The target is an N-acetyltransferase from Roseovarius: MSQSLTALRPVAERDHPVLSELRQDVVLQRMLLGAAEPITEPVADWLTRRAAAGWIMTVTDAADTCLGYVQLFDRHDNNRTAWFGICLALQARGRGHGRAATLQTLEIARTEMNLRKVSLKVRADNPASRLYSRLGFRAVGTQRAEYDDGATLHDVVIMEYLFDGRSAA

The starting design is a 67-residue minibinder: MSKFEEILEKIAPDFKNLDEETKELLIDLVYDYFIGGYGAKEIKDMTDEEVEEFVKAVKEYFKENYK

The predicted pose of the binder on its target:
């Protein structure tokens, strides 16, 4: 339990098996607005694309165990905005890692990337929106019937975090 | 009684009497379960063993970080 502390670091090759497992988990991906079928793209190719279009880090515990990843993507240099994504292994959940990784990513977004706003999308039936709200994100709209998981259409909530301490209200 | 309420009662039987900062952190940790993926039917779909392990982890986190 002293190993429950959370850190972010660059993705390492040793993380690839865990990242591959997460990307192939269809149930997980459907909750995270991901692919409706198992992903066969090699992790290295995916990381190359993500590094070219955004920012990605491994989430670890105090023992440097790979727990999943965070992303900032679709970065817009003029507007100083980006979108946030997070994906964690089942064993990492409910232990504060998601909360800590989100806050650390927001701090990097503010200090290292000079962003003014970070946005995210969350499936409307995912209670994670409650944690995002408690961390300072505010809901700004619902996209009706936006995400097709291959069987069901889902509403998607858009949430935003503004770094000047104000929410879009 | 929902599984969410069951979990809260197992973690903190006197939840209402906790200070506000502690209450808010506890709620954050319960919702932290969902941030990485599995939110559908959420806590109500957890087995008794999963609930017990989750409750233990939250209590240990509190003891280590927010006495």
């Amino acid at each position: 339990m002293s190993q429950s502390l959370t850190a972010l670091r660059p993705v390492a090759e040793r993380d690839h098996p865990v990242l591959s497992e997460l990307r192939q988990d269809v149930v997980l991906q459907r909750m995270l607005l991901g692919a409706a079928e198992p992903i066969t793209e090699p992790v290295a190719d995916w990381l190359t694309r993500r590094a070219a279009a955004g920012w990605i880090m491994t989430v670890t515990d105090a023992a440097d165990t790979c727990l999943g990843y965070v992303q900032l993507f679709d970065r817009h240099d003029n507007n100083r905005t980006a979108w946030f994504g997070i994906c964690l292994a089942l064993q990492a959940r409910g232990r504060g890692h998601g909360r800590a990784a989100t806050l650390q990513t927001l701090e990097i977004a503010r200090t290292e990337m000079n962003l003014r706003k970070v946005s995210l999308k969350v499936r409307a039936d995912n209670p994670a929106s409650r944690l995002y709200s408690r961390l300072g994100f505010r809901a700004v709209g619902t996209q009706r019937a936006e995400y097709d998981d291959g069987a069901t259409l889902h509403d998607v909530v858009i949430m935003e975090y503004l770094f000047d301490g104000r929410s879009a209200a | 009684m929902s599984k969410f309420e069951e979990i809260l009662e197992k973690i903190a039987p006197d939840f209402k009497n906790l200070d506000e900062e502690t209450k808010e952190l506890l709620i954050d940790l319960v919702y932290d379960y969902f941030i990485g993926g599995y939110g559908a039917k959420e806590i109500k779909d957890m087995t008794d063993e999963e609930v017990e392990e989750f409750v233990k982890a939250v209590k240990e986190y509190f003891k280590e970080n927010y006495k």

The site centres on the target's I86 to R99, a stretch that runs from a strand through a glycine-rich loop into a helix, and on a second stretch from R123 to R134. The target's L28, M31 and L32 add a nonpolar patch. The surface thus mixes hydrophobic side chains, accessible backbone and several arginines.

All structures and binding effects described here are computed, and none is measured. Each design is compared with the parent sequence, meaning the best one so far. The first parent is the starting design, which the model cannot place on the target with confidence.

## Design 1: D32Q and E42A

The double mutant D32Q and E42A is classed by the prediction as affinity-reducing. It removes negative charges from the binder's second helix and the following loop. Losing acids could be costly near an arginine-rich site, but neither sequence has a reliable pose to support that idea. The parent stays.

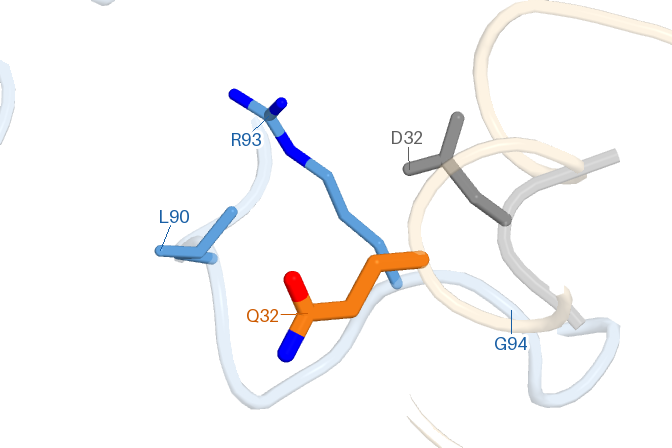
D32Q near target L90, R93 and G94, with the old binder laid onto the new pose; the old side chain is gray, the new one orange and the target's residues blue. Here and below, any dashes link polar atoms that lie close in one sampled model; the description keeps to bonds found in a majority of the models.

## Design 2: G39V

Relative to the parent sequence, G39V is predicted to bind about the same. A flexible glycine in the binder's loop becomes a branched, hydrophobic residue. Placement is uncertain before and after, leaving no contacts to interpret, and G39 is retained.

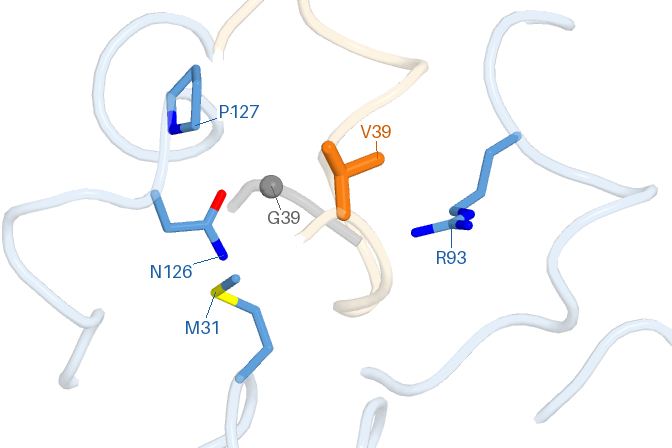
G39V with target M31, R93, N126 and P127.

## Design 3: F34D and G37K

From what the model says, F34D with G37K likely diminishes binding. The binder trades an aromatic ring in helix 2 and a loop glycine for charged side chains. Without a dependable pose for either sequence, the cause remains open. Both mutations are dropped.

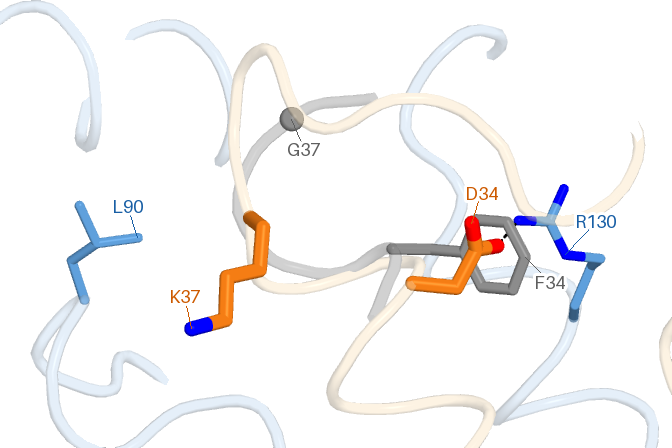
F34D and G37K near target L90 and R130, with the old binder laid onto the new pose.

## Design 4: Y31K

Swapped into the parent sequence, Y31K impairs predicted binding. A flexible cation replaces a broad ring on the binder's second helix, which may be a poor exchange beside a positively charged surface. Neither version docks convincingly, so this is only a guess. Y31 stays.

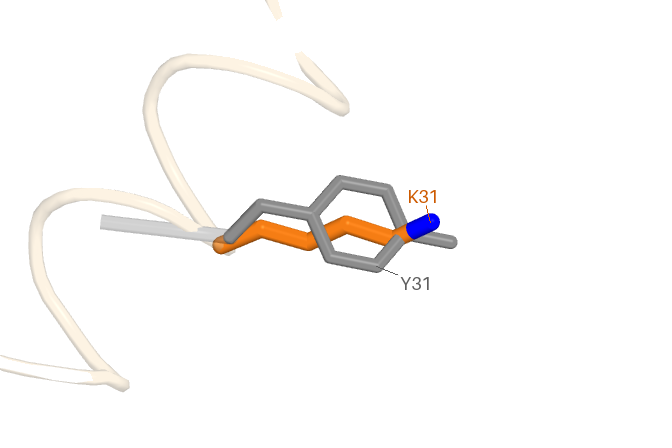
Y31K, with the old binder laid onto the new pose and no target residue near enough to draw.

## Design 5: Y38K

The Y38K mutant is classed as roughly neutral for predicted affinity. This is the same chemical exchange, now in the binder's loop. Since the binder still has no settled position, the tie says little about what this residue could do in a formed interface. The parent is unchanged.

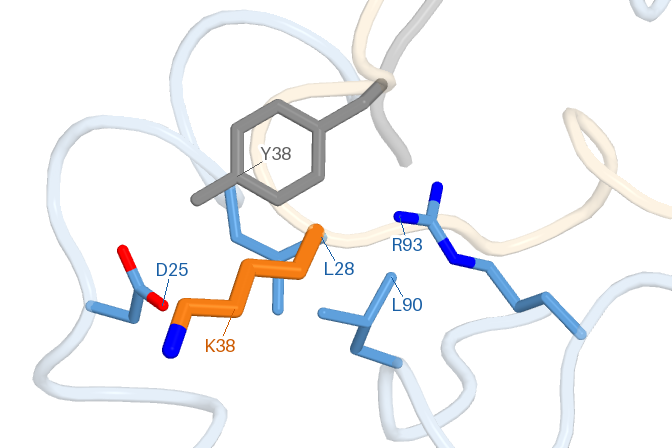
Y38K near target D25, L28, L90 and R93, with the old binder laid onto the new pose.

## Design 6: I27V and A57V

Relative to the parent sequence, I27V with A57V is predicted to bind better. A confident pose appears for the first time. In it, the binder's V27 on helix 2 rests against target R134, while its V57 on helix 3 just grazes target R93.

One side chain shrinks and the other grows, so the pair may adjust how the helices sit together and meet the target. Neither mutation is tested alone, and both enter the new parent sequence.

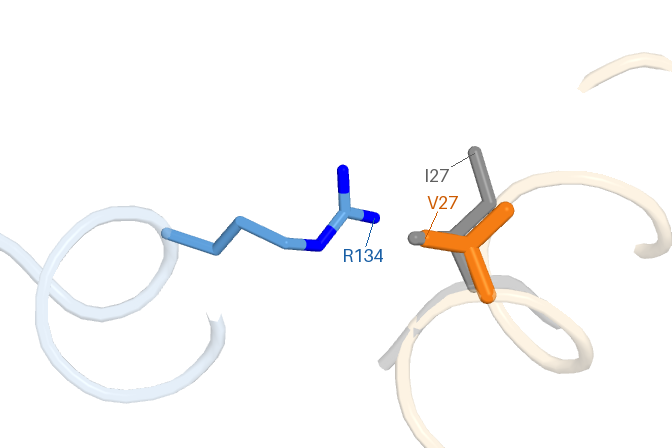
I27V beside target R134.

## Design 7: Y38E

According to the model, Y38E likely weakens binding. In the parent, the binder's loop residue Y38 hydrogen-bonds to target D25 and lies against target V27, L28, L90 and R93. Glutamate still meets target V27 and makes a backbone hydrogen bond with R93, but it loses the other packing and brings a negative charge close to D25. Charge repulsion and reduced burial probably both contribute. Y38 is kept.

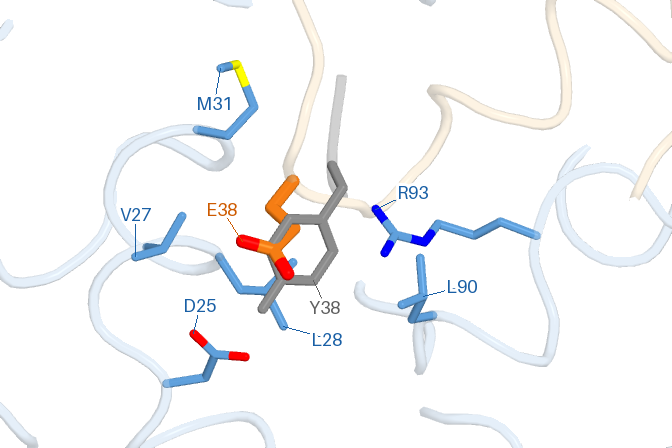
Y38E among target D25, V27, L28, M31, L90 and R93.

## Design 8: G36M and G37Y

Introduced into the parent sequence, G36M and G37Y severely impair predicted binding. The binder's G36 lightly contacts target L28, L32 and the strand from I86 to L88, and its G37 brushes target L28, M31, L32 and N126. With large side chains at both positions, the reliable pose disappears. The loop probably passes too close to the target to accept this bulk, or needs glycine's backbone freedom. Both glycines remain.

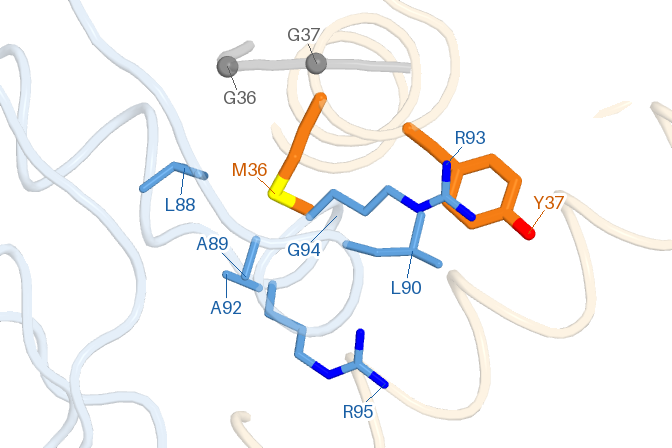
G36M and G37Y laid onto the earlier design's pose, with target L88, A89, L90 and A92 to R95.

## Design 9: E24A and F34K

The E24A and F34K mutant is classed as strongly affinity-reducing in the prediction. Both positions lie on the binder's second helix. In the parent, E24 forms a salt bridge and a backbone hydrogen bond with target R134, and F34 sits against target P127 and A128. The mutant can no longer be placed with confidence. Losing the salt bridge or putting a charge on that nonpolar patch could each explain it, and the pair is discarded.

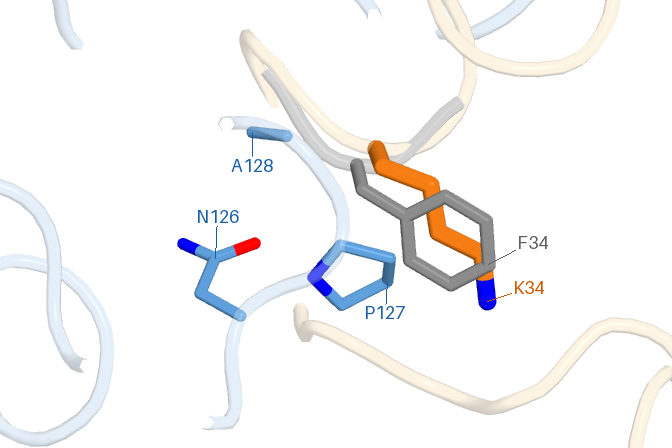
F34K with target N126, P127 and A128.

## Design 10: E24A and A40G

Compared with the parent sequence, E24A with A40G is expected to bind better. The binder's A24 gives up the salt bridge to target R134 but keeps the backbone hydrogen bond. In its loop, A40 packed against target M31, whereas G40 only skims M31, R123 and D125. Binder I35 also loses contact with target I86.

These contacts do not explain the gain, though glycine may let the loop bend more comfortably. Both mutations are carried forward. Since E24A is tolerated here, F34K becomes the likelier cause of the previous loss.

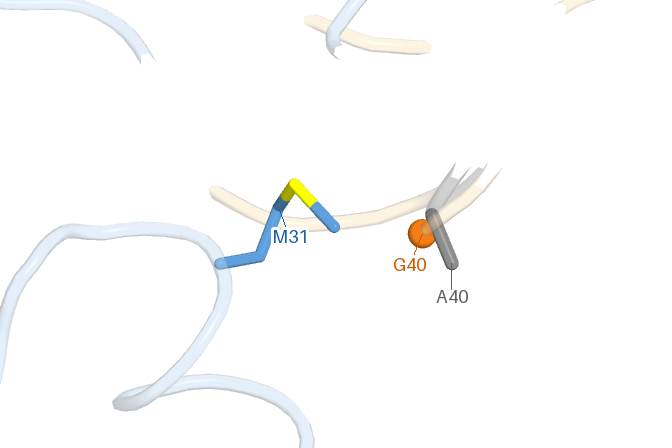
A40G beside target M31.

## Design 11: F54V

From what the model says, F54V likely enhances binding by a large margin. Neither side chain at this position in the binder's third helix makes a lasting contact with the target, so the interface changes arise elsewhere. Binder I35 gains packing with target I86 and A128, and binder Y38 gains a hydrogen bond to the backbone of target L88, while binder Y33 leaves target G94.

A smaller residue may let the helices settle so that the loop seats more closely. A position can therefore shape an interface without belonging to it. F54V joins the parent sequence.

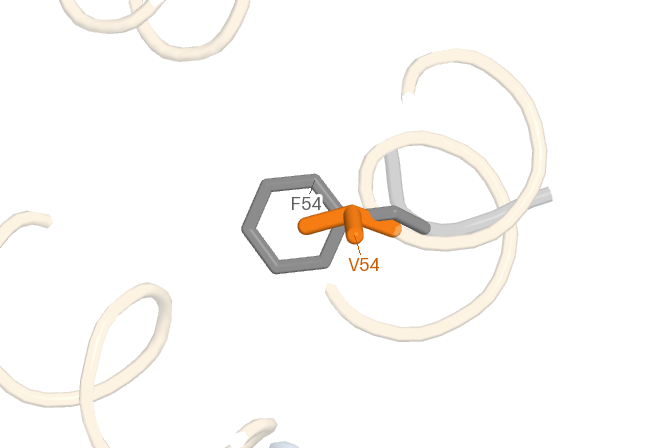
F54V, with no target residue close enough to draw.

## Design 12: F34K and Y66K

Swapped into the parent sequence, F34K and Y66K greatly impair modelled binding. The parent's F34 covers target P127 and A128, while its Y66, near the end of the chain, only brushes target S2. The mutant has no trustworthy pose. Both designs containing F34K lose their placement, which points to that mutation without isolating it. Neither change is kept.

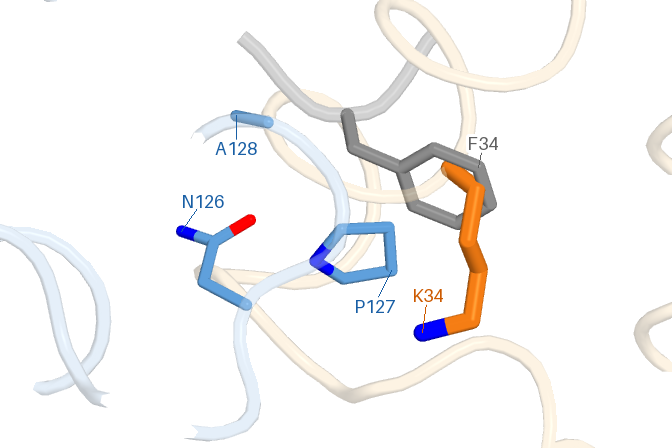
F34K laid onto the earlier design's pose, with target N126, P127 and A128.

## Design 13: K41N and I43L

The K41N and I43L mutant is predicted to be strongly affinity-reducing. In the binder's loop, K41 lightly touches target D125 and P127, whereas N41 makes no consistent contact. Position 43 meets target P127 with either side chain.

Farther away, binder I35 loses target I86, and binder Y38 loses both its packing with target L28 and its hydrogen bond to the L88 backbone. Binder Y33 returns to target G94. This partly reverses the changes seen with F54V, suggesting that the loop has shifted. The parent stands.

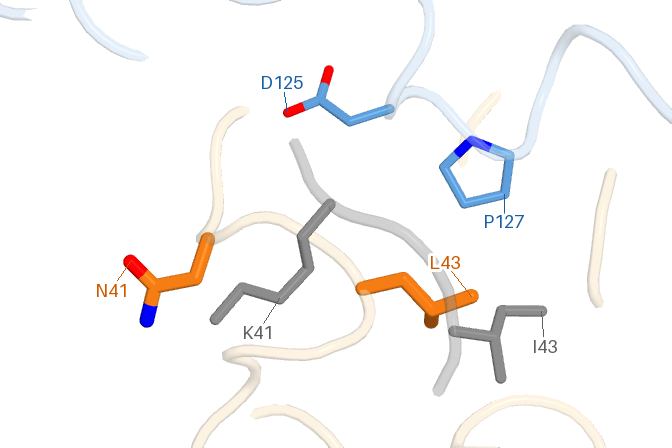
I43L and K41N with target D125 and P127.

## Design 14: Y33K and V58T

Relative to the parent sequence, Y33K with V58T is predicted to bind far worse. The binder's Y33, on helix 2, both hydrogen-bonds to and lies against target R93, and its V58, on helix 3, just reaches target G94. After mutation the pose becomes uncertain. Lysine may repel the arginine, and polar threonine may disturb the binder's own packing, but the effects cannot be separated. Both are dropped.

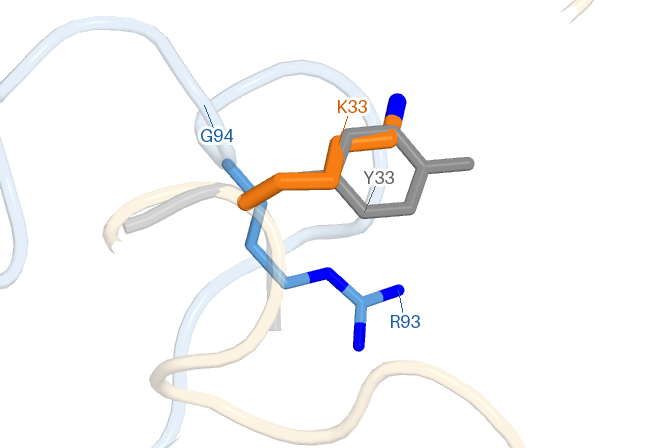
Y33K beside target R93 and G94.

## Design 15: G36K and G40A

By the model's account, G36K with G40A likely diminishes binding greatly. The binder's G36 forms a backbone-to-backbone hydrogen bond with target L88. K36 instead presses against target L88 and L90, with its positive charge near R93. Binder G40 has a backbone hydrogen bond to target R123, which A40 exchanges for glancing contacts with M31, R123 and D125.

Binder I35 also loses target I86 and L131, and binder Y38 loses its bond to the target's L88 backbone. The added side chains seem to prevent the loop's close approach. The glycines stay.

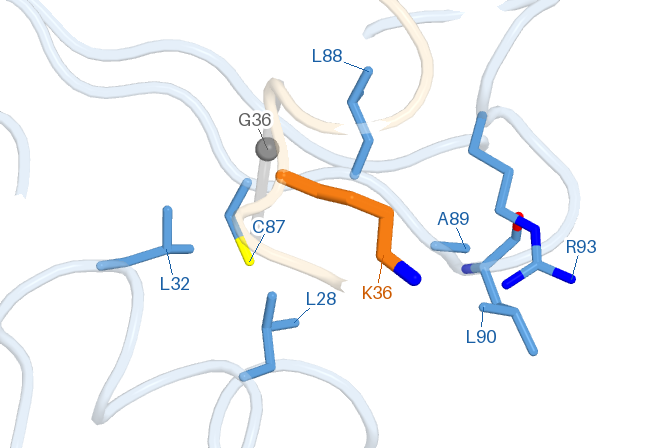
G36K among target L28, L32, C87 to L90 and R93.

## Design 16: K41E

Placed in the parent sequence, K41E sharply impairs predicted binding. Both side chains make only light contact with target D125 and P127, but the charge beside D125 changes from complementary to repulsive. Binder I35 loses target I86, and binder G39 loses its backbone hydrogen bond to target N126. Lysine may help position the loop electrostatically, which would also fit the result of the K41N pair. K41 is retained.

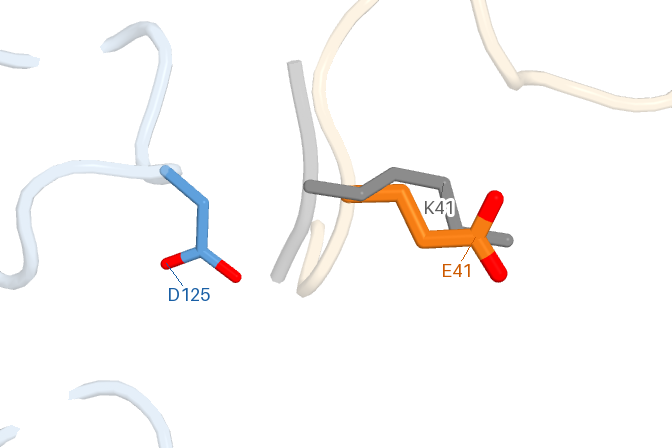
K41E beside target D125.

## Design 17: Y66Q

The Y66Q mutant is classed as about neutral for computed affinity. The binder's Y66 has only a marginal contact with target S2, and glutamine has no steady one. The ring appears dispensable, which adds to the suspicion that F34K drove the result when paired with Y66K. The parent is unchanged.

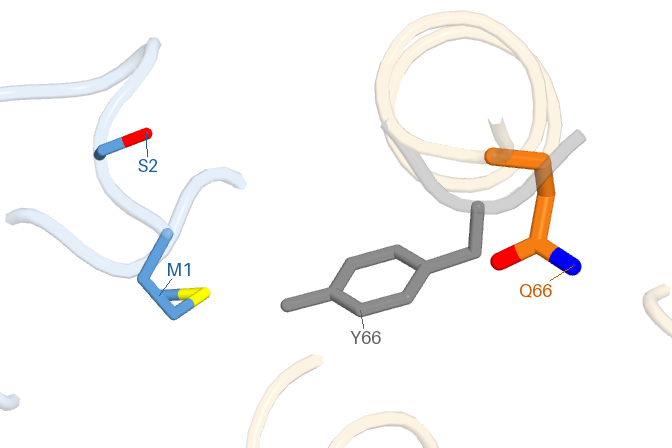
Y66Q near target M1 and S2.

## Design 18: F34W

Relative to the parent sequence, F34W is predicted to bind worse. Tryptophan still lies against target P127 and A128, but binder I35 loses target I86, and binder G39 and G40 lose their backbone hydrogen bonds to target N126 and R123, respectively. The larger ring probably preserves the local contact while displacing the adjoining loop. F34 stays.

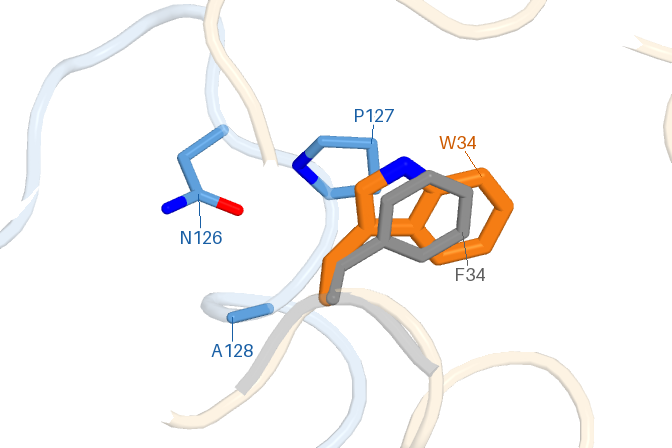
F34W with target N126, P127 and A128.

## The resulting binder

The best overall is design 11, which carries E24A, I27V, A40G, F54V and A57V and is predicted to bind far better than the start, with a confidently modelled interface.

Its sequence is: MSKFEEILEKIAPDFKNLDEETKALLVDLVYDYFIGGYGGKEIKDMTDEEVEEVVKVVKEYFKENYK

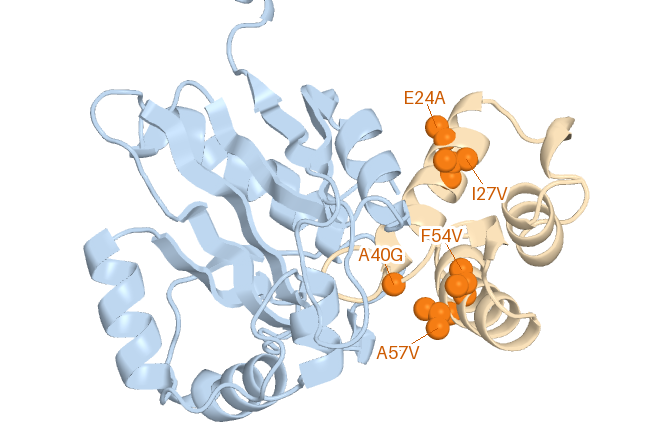
The whole final complex, with the target pale blue, the binder pale orange and side chains that differ from the start as orange spheres.

## What the target wants

The predictions favor a helix leading into a closely fitted, glycine-rich loop. On the binder's helix, D32 hydrogen-bonds to the backbone of the target's G94 to R99 stretch, D28 forms salt bridges with target R99 and R134, and aromatic Y31 lies across target P127, R130, L131 and R134. Binder Y33, E53 and V57 engage target R93, while binder Y61 and E64 engage target R95. Most of these roles rest on the modelled structure, without a single mutation to test them.

At binder position 34, phenylalanine is favored against target P127 and A128. In the loop, the predictions favor hydrophobic I35 reaching target I86, Y38 combining packing with hydrogen bonds, and positive K41 near target D125. Glycines at 36, 39 and 40 supply backbone hydrogen bonds to the target, and valine is preferred to phenylalanine at position 54, away from the interface.

The changes to avoid in the binder, on these predictions, are an acid at 38 or 41 and a larger ring at 34. Paired mutations also argue, less directly, against charge at 33 or 34 and added bulk at 36, 37 or 40.